# Designing a minibinder against NIF3

The target is NGG1p interacting factor NIF3, and the sequence used here may represent a single domain of it. The site considered spans a helical surface, neighboring strands and loops, and mixes nonpolar with charged side chains.

Target sequence: MKPTEKVKIQVYCPKSHADEVRLAIGDAGGGIIGNYTYCAFISQGKGYFLPQTGADPYLGEIGRIEEVEEVKIEFVCEKNKVKEVVKAIEKAHPYEEIPMDIFPLCNLDEFKLNEQDS

The starting design is a helical minibinder of 94 residues that cannot be placed on the target with confidence.

Starting sequence: GFRELRAAGRATGEEAERADAEEEEFRRLRRLARLARQLARVDPALAIEILEEVVAKVREEIRTAMPENRPYFEELLRDAQQYLREAREALRRQ

Backbone model:
């Protein structure tokens, strides 16, 4: 199975930087669906983490569990844009460790969605 | 670490600005290295590309860094080189 030219990316950030990170993603070419740009889905929640010795946290203290109001920003991205999108997120994001997941997407052509009567 | 050294009484404003710039670059390169490590699970070729760039920039920083900052860049170099080895291994398994 050949992966598509697209991935799904989700990134978590503090609520204070949600708009900045979302816009940086779109500026770098993430979230293009057809003729629509800056496409993203945002969900709100609470992030939990425990900074260990050696961390340099943006929020919180070493040895204390932190609860932070966060958003999860989800979007699709062409693989040839991923490098610039990752760099843009890094520039806009306040955290020392940026929580980000990147998922390959299946190629819809494998399901013969465009197969038709000849 | 970086901030604490500066607070210990750097003599000039130019040295303080240089130390601040080095700290910003260190943090940027470290974040990029860690993101590339995560990317390697999905696209090891792209991760290698980013990590090679990071390694090159960290080596340049080591050559020009203020003595008090150099050990941090040296540690980052070791980490980035390890991440690069991991990404190369992941690519070979594809």
């Amino acid at each position: 199975m050949k992966p598509t030219e697209k991935v799904k990316i989700q990134v978590y950030c503090p609520k204070s930087h949600a708009d900045e990170v979302r816009l940086a993603i779109g500026d770098a070419g993430g979230g293009i669906i057809g003729n629509y740009t800056y496409c993203a889905f945002i969900s709100q929640g609470k992030g939990y983490f425990l900074p260990q010795t050696g961390a340099d946290p943006y929020l919180g203290e070493i040895g204390r569990i932190e609860e932070v109001e966060e958003v999860k920003i989800e979007f699709v991205c062409e693989k040839n844009k991923v490098k610039e999108v990752v760099k843009a997120i890094e520039k806009a994001h306040p955290y020392e460790e940026i929580p980000m997941d990147i998922f390959p997407l299946c190629n819809l052509d494998e399901f013969k969605l465009n197969e038709q009567d000849s | 670490g970086f901030r604490e050294l500066r607070a210990a009484g750097r003599a000039t404003g130019e040295e303080a600005e240089r130390a601040d710039a080095e700290e910003e670059e260190f943090r940027r390169l470290r974040r990029l290295a860690r993101l590339a490590r995560q990317l390697a699970r999905v696209d090891p070729a792209l991760a290698i590309e980013i990590l090679e760039e990071v390694v090159a920039k960290v080596r340049e920083e080591i050559r020009t860094a203020m003595p008090e900052n150099r050990p941090y860049f040296e540690e980052l170099l070791r980490d980035a080189q390890q991440y690069l080895r991991e990404a190369r291994e992941a690519l070979r398994r594809q």

All structures and changes in binding described here are computational predictions, not experimental observations. Each step makes one or more replacements in the binder and is compared with the parent sequence, meaning the best design up to that point.

## Step 1: L32T

Q: What happens with L32T, in the binder's second helix?

A: Predicted affinity is lower, and the parent sequence stays. Threonine is smaller and more polar than leucine and generally less suited to a helix. Either difference could matter, but neither design has a reliable placement from which to read contacts.

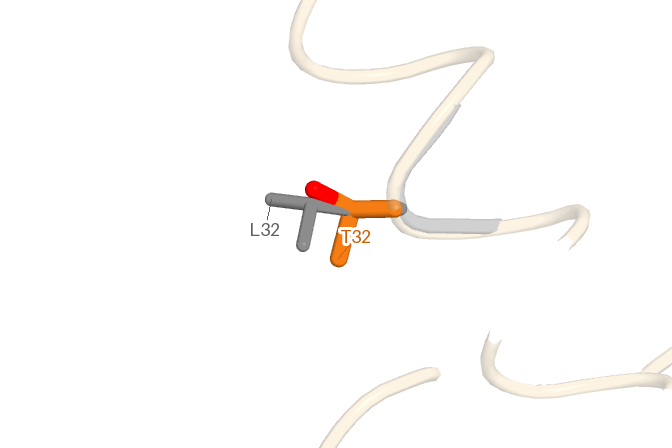
Close-up of L32T with the old binder laid onto the new pose, old side chain gray and new one orange; target residues, blue in close-ups, are too distant to be drawn here. These views use one predicted model apiece and draw its polar contacts as dashes; a bond that most other predictions lack is treated as absent in the text.

## Step 2: R31K

Q: How does the neighboring replacement R31K fare?

A: Predicted affinity is essentially unchanged, so R31 remains. Lysine preserves a long, positively charged side chain, which may be why little changes, although the binding geometry is uncertain for both designs.

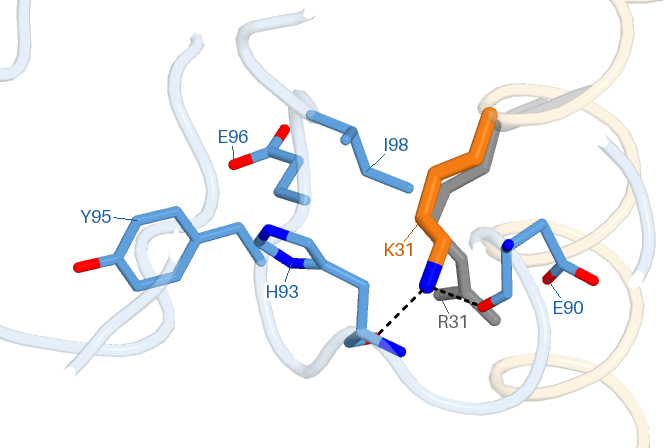
R31K with target residues E90, H93, Y95, E96 and I98.

## Step 3: L35Y and E49D

Q: What follows from combining L35Y in the second helix with E49D in the third?

A: The variant is predicted to bind worse and is dropped. One replacement introduces a bulky aromatic ring, and the other shortens an acidic side chain. With no dependable pose before or after, the loss cannot be traced to either.

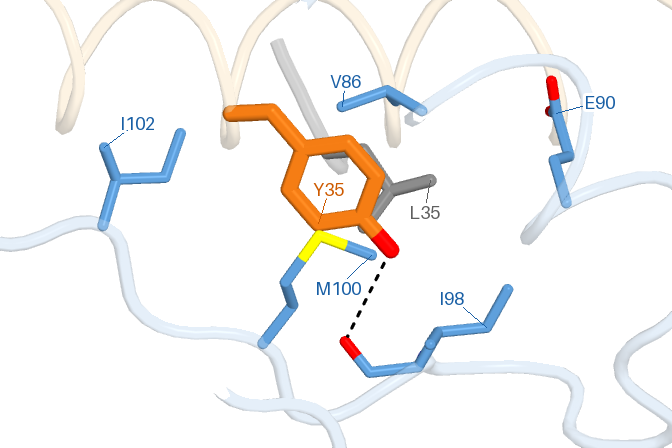
L35Y with target residues V86, E90, I98, M100 and I102.

## Step 4: R34V

Q: What does R34V do in the second helix?

A: It is computed to be unfavorable, and R34 stays. Valine gives up arginine's charge and reach and is a poorer helix former. These are only possible causes, since neither design docks convincingly.

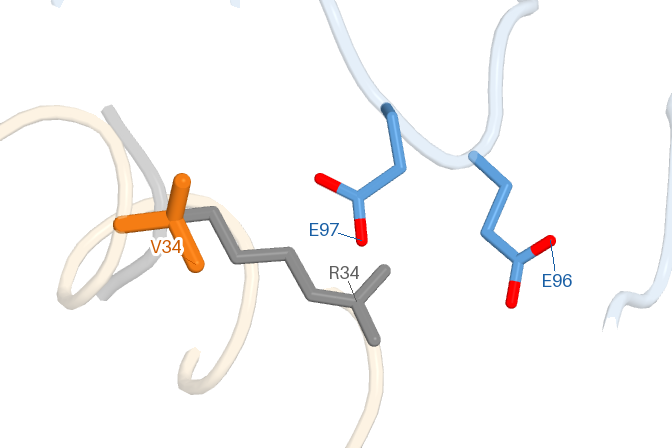
R34V with target residues E96 and E97.

## Step 5: Q38N and D43E

Q: What is the effect of Q38N in the second helix together with D43E in the following loop?

A: Predicted affinity is far higher, and both replacements enter the parent sequence. The binder now has a credible position on the target. Its E43 lies against target K79 and forms a salt bridge with it, while its N38 only grazes target M100.

Glutamate is one methylene longer than aspartate, which plausibly brings its charge within reach of the lysine. The contacts point toward E43, but this step alone cannot divide the credit.

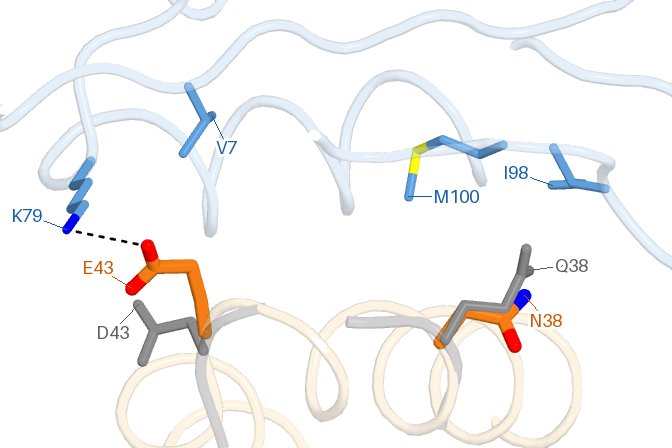
D43E and Q38N with target residues V7, K79, I98 and M100.

## Step 6: E23N

Q: How does the design respond to E23N, earlier in the second helix?

A: It is predicted to bind about equally well, and the replacement is not adopted. Neither glutamate nor asparagine keeps a lasting contact with the target here. Elsewhere, binder R31 gains packing against target I98, with no evident net benefit.

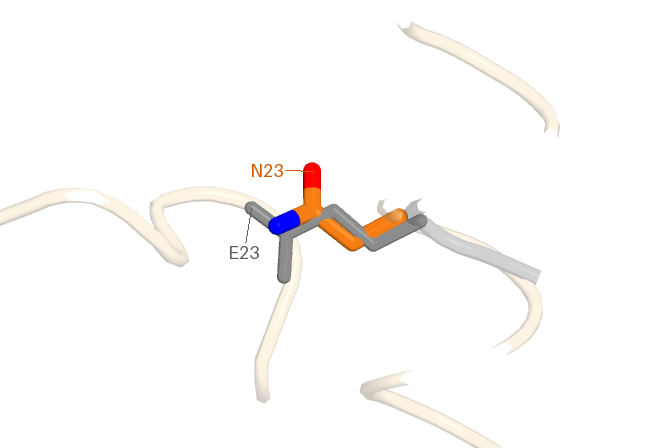
E23N, with no target residue near enough to draw.

## Step 7: L46V

Q: What comes of L46V in the third helix?

A: The modelled interface improves, and V46 is carried forward. Leucine contacts target V82, whereas valine contacts both V82 and K83. Binder L39 also gains packing against target V86, and binder E43 against target I102.

A smaller side chain can thus accompany more extensive contact. One reading is that valine keeps the position nonpolar while letting the binder settle closer to the target helix.

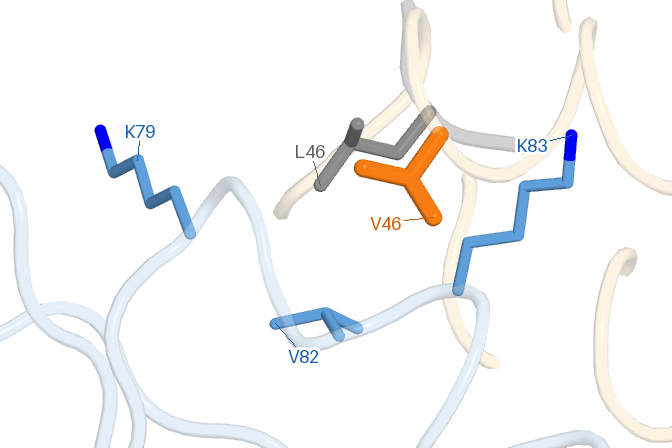
L46V with target residues K79, V82 and K83.

## Step 8: R27N

Q: What does R27N, in the second helix, change?

A: Predicted affinity stays about level, and the parent sequence keeps R27. Arginine forms a salt bridge with target D56, while asparagine has no persistent partner. That bridge appears to add little, perhaps because the attraction is offset by the cost of shedding water and immobilizing a flexible side chain.

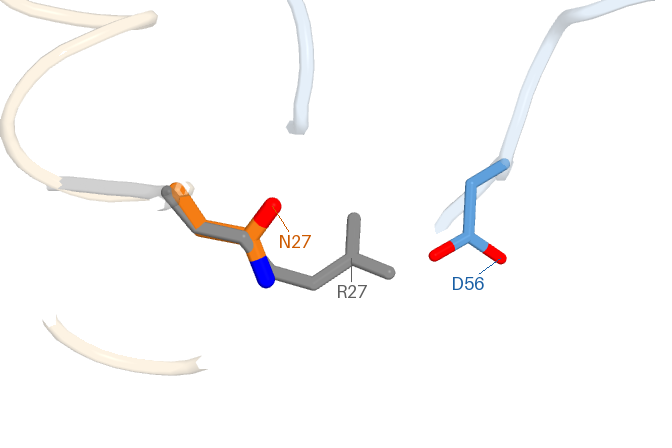
R27N with target residue D56.

## Step 9: E23N

Q: How does E23N fare now that the parent sequence contains V46?

A: It is again computed to be neutral and is left out. The position still has no steady contact with either residue in place, consistent with a side chain outside the interface.

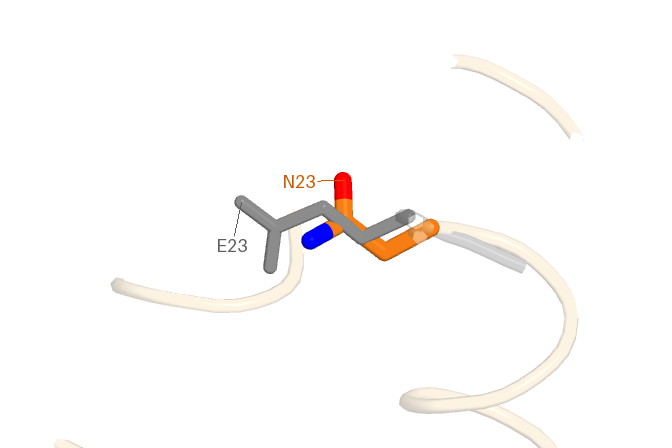
E23N, with no target residue within drawing range.

## Step 10: V46W and E49N

Q: What happens when the third helix receives both V46W and E49N?

A: The variant is predicted to bind far worse and is discarded. In the parent sequence, V46 rests against target V82 and K83, and E49 both touches K83 and pairs with its charge. The variant can no longer be placed reliably.

Tryptophan may crowd a spot where valine already outperforms leucine, while neutral asparagine cannot form the salt bridge. Either or both could be responsible.

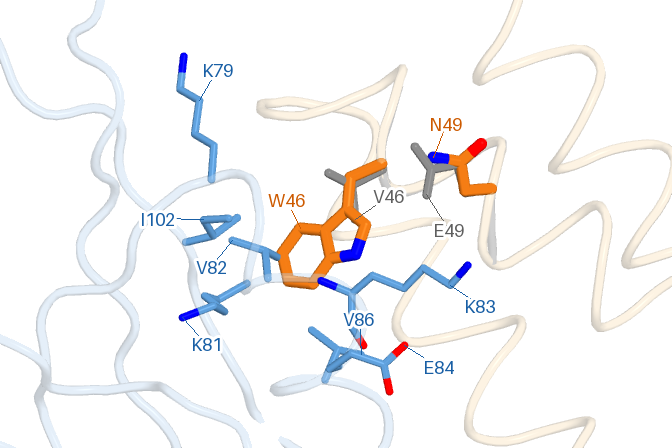
V46W and E49N, with the variant laid onto the earlier design's pose, beside target residues including K79, V82, K83 and V86.

## Step 11: L35W and N38Y

Q: What is the result of L35W with N38Y, both in the second helix?

A: Predicted affinity is much lower, so neither is kept. Binder L35 nestles among target V86, E90, I98 and M100, and binder N38 lightly brushes target I98, M100 and I102. With the aromatic pair, no trustworthy pose remains.

The patch is largely nonpolar, but it may lack room for large rings one helical turn apart. Step 3 also puts an aromatic residue at position 35, though neither step isolates that change.

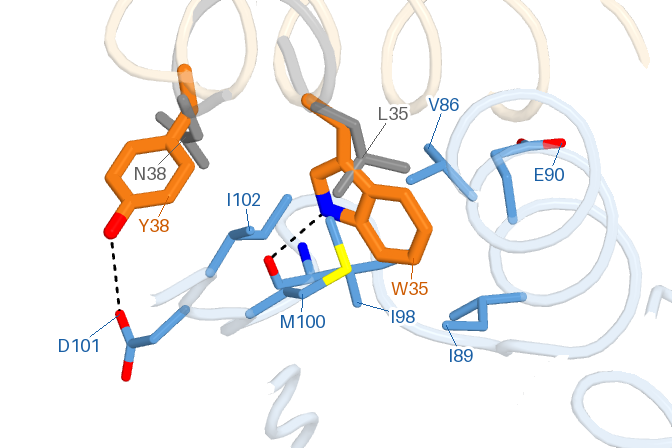
L35W and N38Y with target residues including V86, E90, I98, M100 and I102.

## Step 12: E43D

Q: What does E43D do in restoring the original loop residue?

A: The modelled interface deteriorates sharply, and E43 stays. Glutamate fits against target V7, K79 and I102 and makes a salt bridge with K79, whereas aspartate scarcely reaches K79.

Because the charge is the same, length is the likely explanation. This reversal also isolates position 43: N38 and V46 do not sustain the predicted affinity with aspartate there.

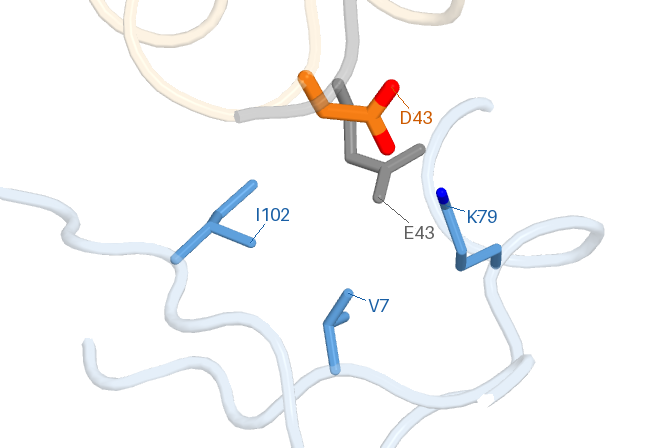
E43D with target residues V7, K79 and I102.

## Step 13: E43R

Q: How does E43R fare at the same position?

A: It is computed to be strongly unfavorable and is rejected. Glutamate's packing and its salt bridge to target K79 give way to an uncertain placement of the whole binder. Arginine has ample reach but would bring a positive charge toward the lysine. Together with step 12, this suggests that the position needs both length and negative charge.

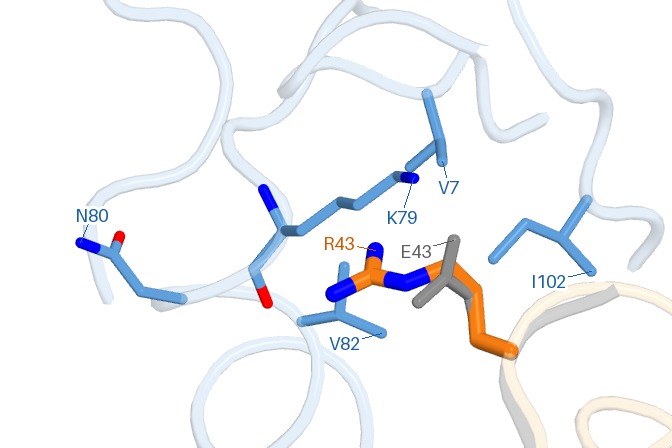
E43R, with the variant laid onto the earlier design's pose, beside target residues V7, K79, N80, V82 and I102.

## Step 14: L32R and I50W

Q: What follows from L32R in the second helix plus I50W in the third?

A: Predicted affinity is far lower, and the parent sequence stands. Binder position 32 trades packing against target K87 and E90 for a salt bridge with E90. Binder position 50 shifts from target K83 and V86 to V86 and K87.

Binder R31 gains hydrogen bonds to the backbone of target E90 and H93 but loses its own salt bridge with E90. Binder E43 parts from target I102, and binder V46 from target V82. The larger residues may displace the binder, with new polar contacts failing to repay lost packing, but their separate effects are unknown.

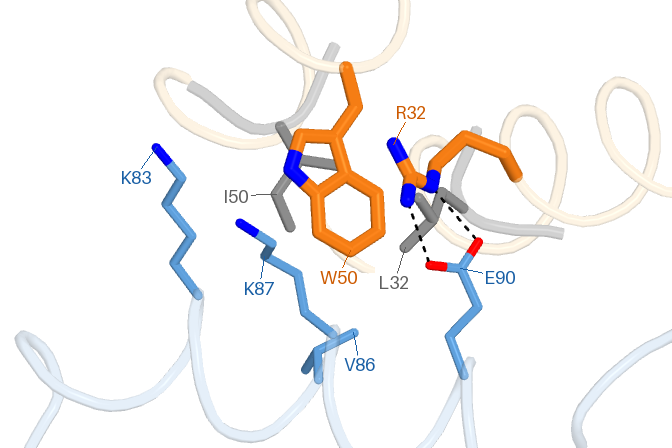
I50W and L32R with target residues K83, V86, K87 and E90.

## Step 15: K57E

Q: What is the effect of K57E, farther along the third helix?

A: The design is predicted to bind better, and E57 joins the parent sequence. Neither residue touches the target consistently, so the contacts do not explain the gain. A longer-range attraction to the target's lysine-rich helix is conceivable, as is an effect within the binder.

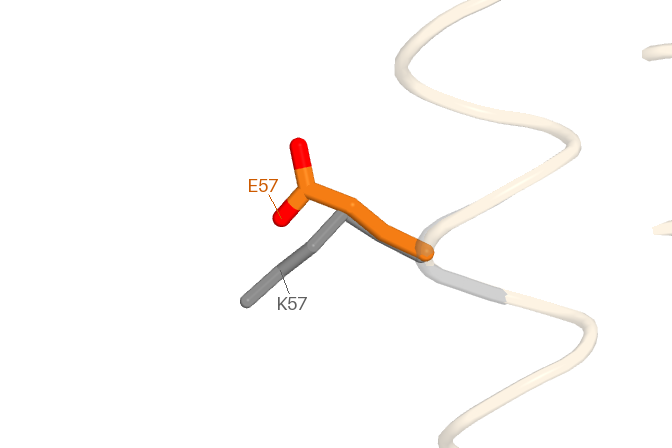
K57E, with no target residue close enough to appear.

## Step 16: L32E and E43P

Q: What comes of pairing L32E in the second helix with E43P in the loop?

A: The modelled interface deteriorates greatly, and both are set aside. Binder L32 contacts target K87 and E90, whereas E32 retains only E90, putting like charges together. Binder P43 touches target I102 and P104 but lacks glutamate's contacts with V7 and K79, including the salt bridge.

Binder R41 gains a salt bridge with target D101 and a backbone-to-backbone hydrogen bond with target I102. However, binder R28 approaches the similarly charged target K87, and binder L35, V42 and V46 lose packing against target E90, P104 and V82, respectively. Repulsion, the missing bridge and a loop stiffened by proline could all contribute.

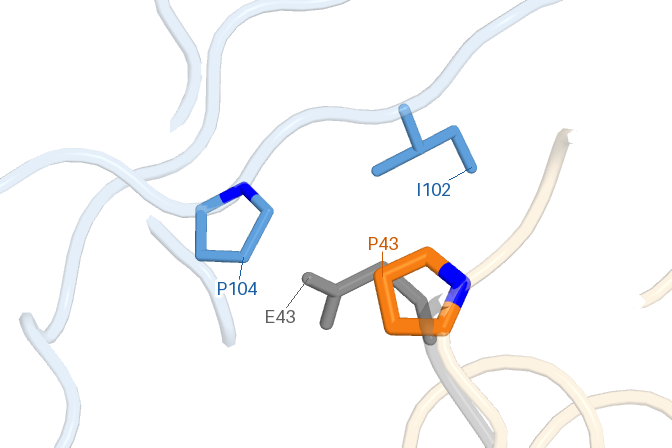
E43P, with the old binder laid onto the new pose, beside target residues I102 and P104.

## Step 17: E53R

Q: How does the design respond to E53R in the third helix?

A: Predicted affinity is lower, so E53 is retained. Glutamate forms salt bridges with target K83 and K87, while arginine finds no stable contact. Reversing the charge most likely removes a useful attraction to these lysines.

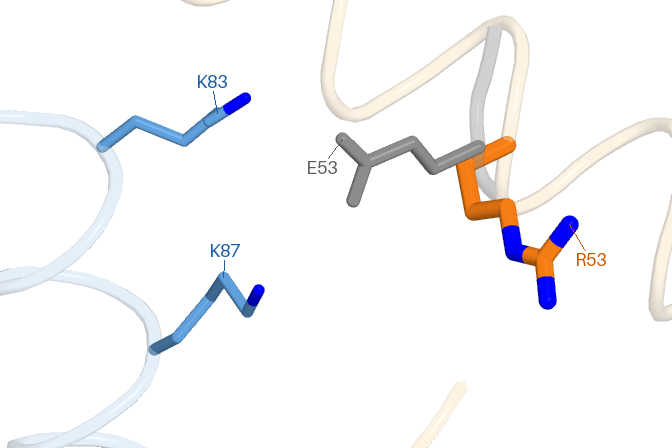
E53R with target residues K83 and K87.

## The resulting design

The best design carries Q38N, D43E, L46V and K57E. It is predicted to bind far better than the starting design, and its interface is modelled with confidence.

Final sequence: GFRELRAAGRATGEEAERADAEEEEFRRLRRLARLARNLARVEPAVAIEILEEVVAEVREEIRTAMPENRPYFEELLRDAQQYLREAREALRRQ

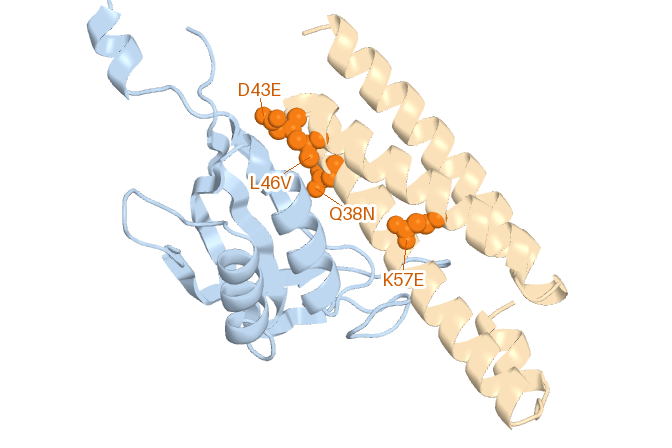
The whole final complex, with the target pale blue, the binder pale orange and the side chains that differ from the start as orange spheres.

## What this target wants from a binder

The predictions favor acidic side chains facing the target's helical lysines. The clearest case is glutamate at binder position 43, which reaches target K79 while lying against V7 and I102. Binder E53 pairs with target K83 and K87, and binder E49 with K83. Glutamate is also favored over lysine at binder position 57, without a steady contact.

For packing, they favor nonpolar side chains of moderate size. Valine is preferred to leucine at binder position 46, against target V82 and K83, and leucine to threonine at position 32. Binder L35, L39, V42 and I50 together cover target V86, I98, M100, I102 and P104, although none is tested alone.

Facing the target's acidic E90, E96 and E97, the modelled interface uses binder R31 and R34. In the starting design, lysine is tolerated at 31, whereas valine at 34 is computed to be unfavorable. Binder positions 23 and 27 appear to matter little.

The predictions argue against shortening binder E43 or reversing the charge at 43 or 53. More tentatively, because the evidence comes from paired replacements, they discourage large aromatic residues at 35, 38, 46 and 50, charged residues at 32, and proline at 43.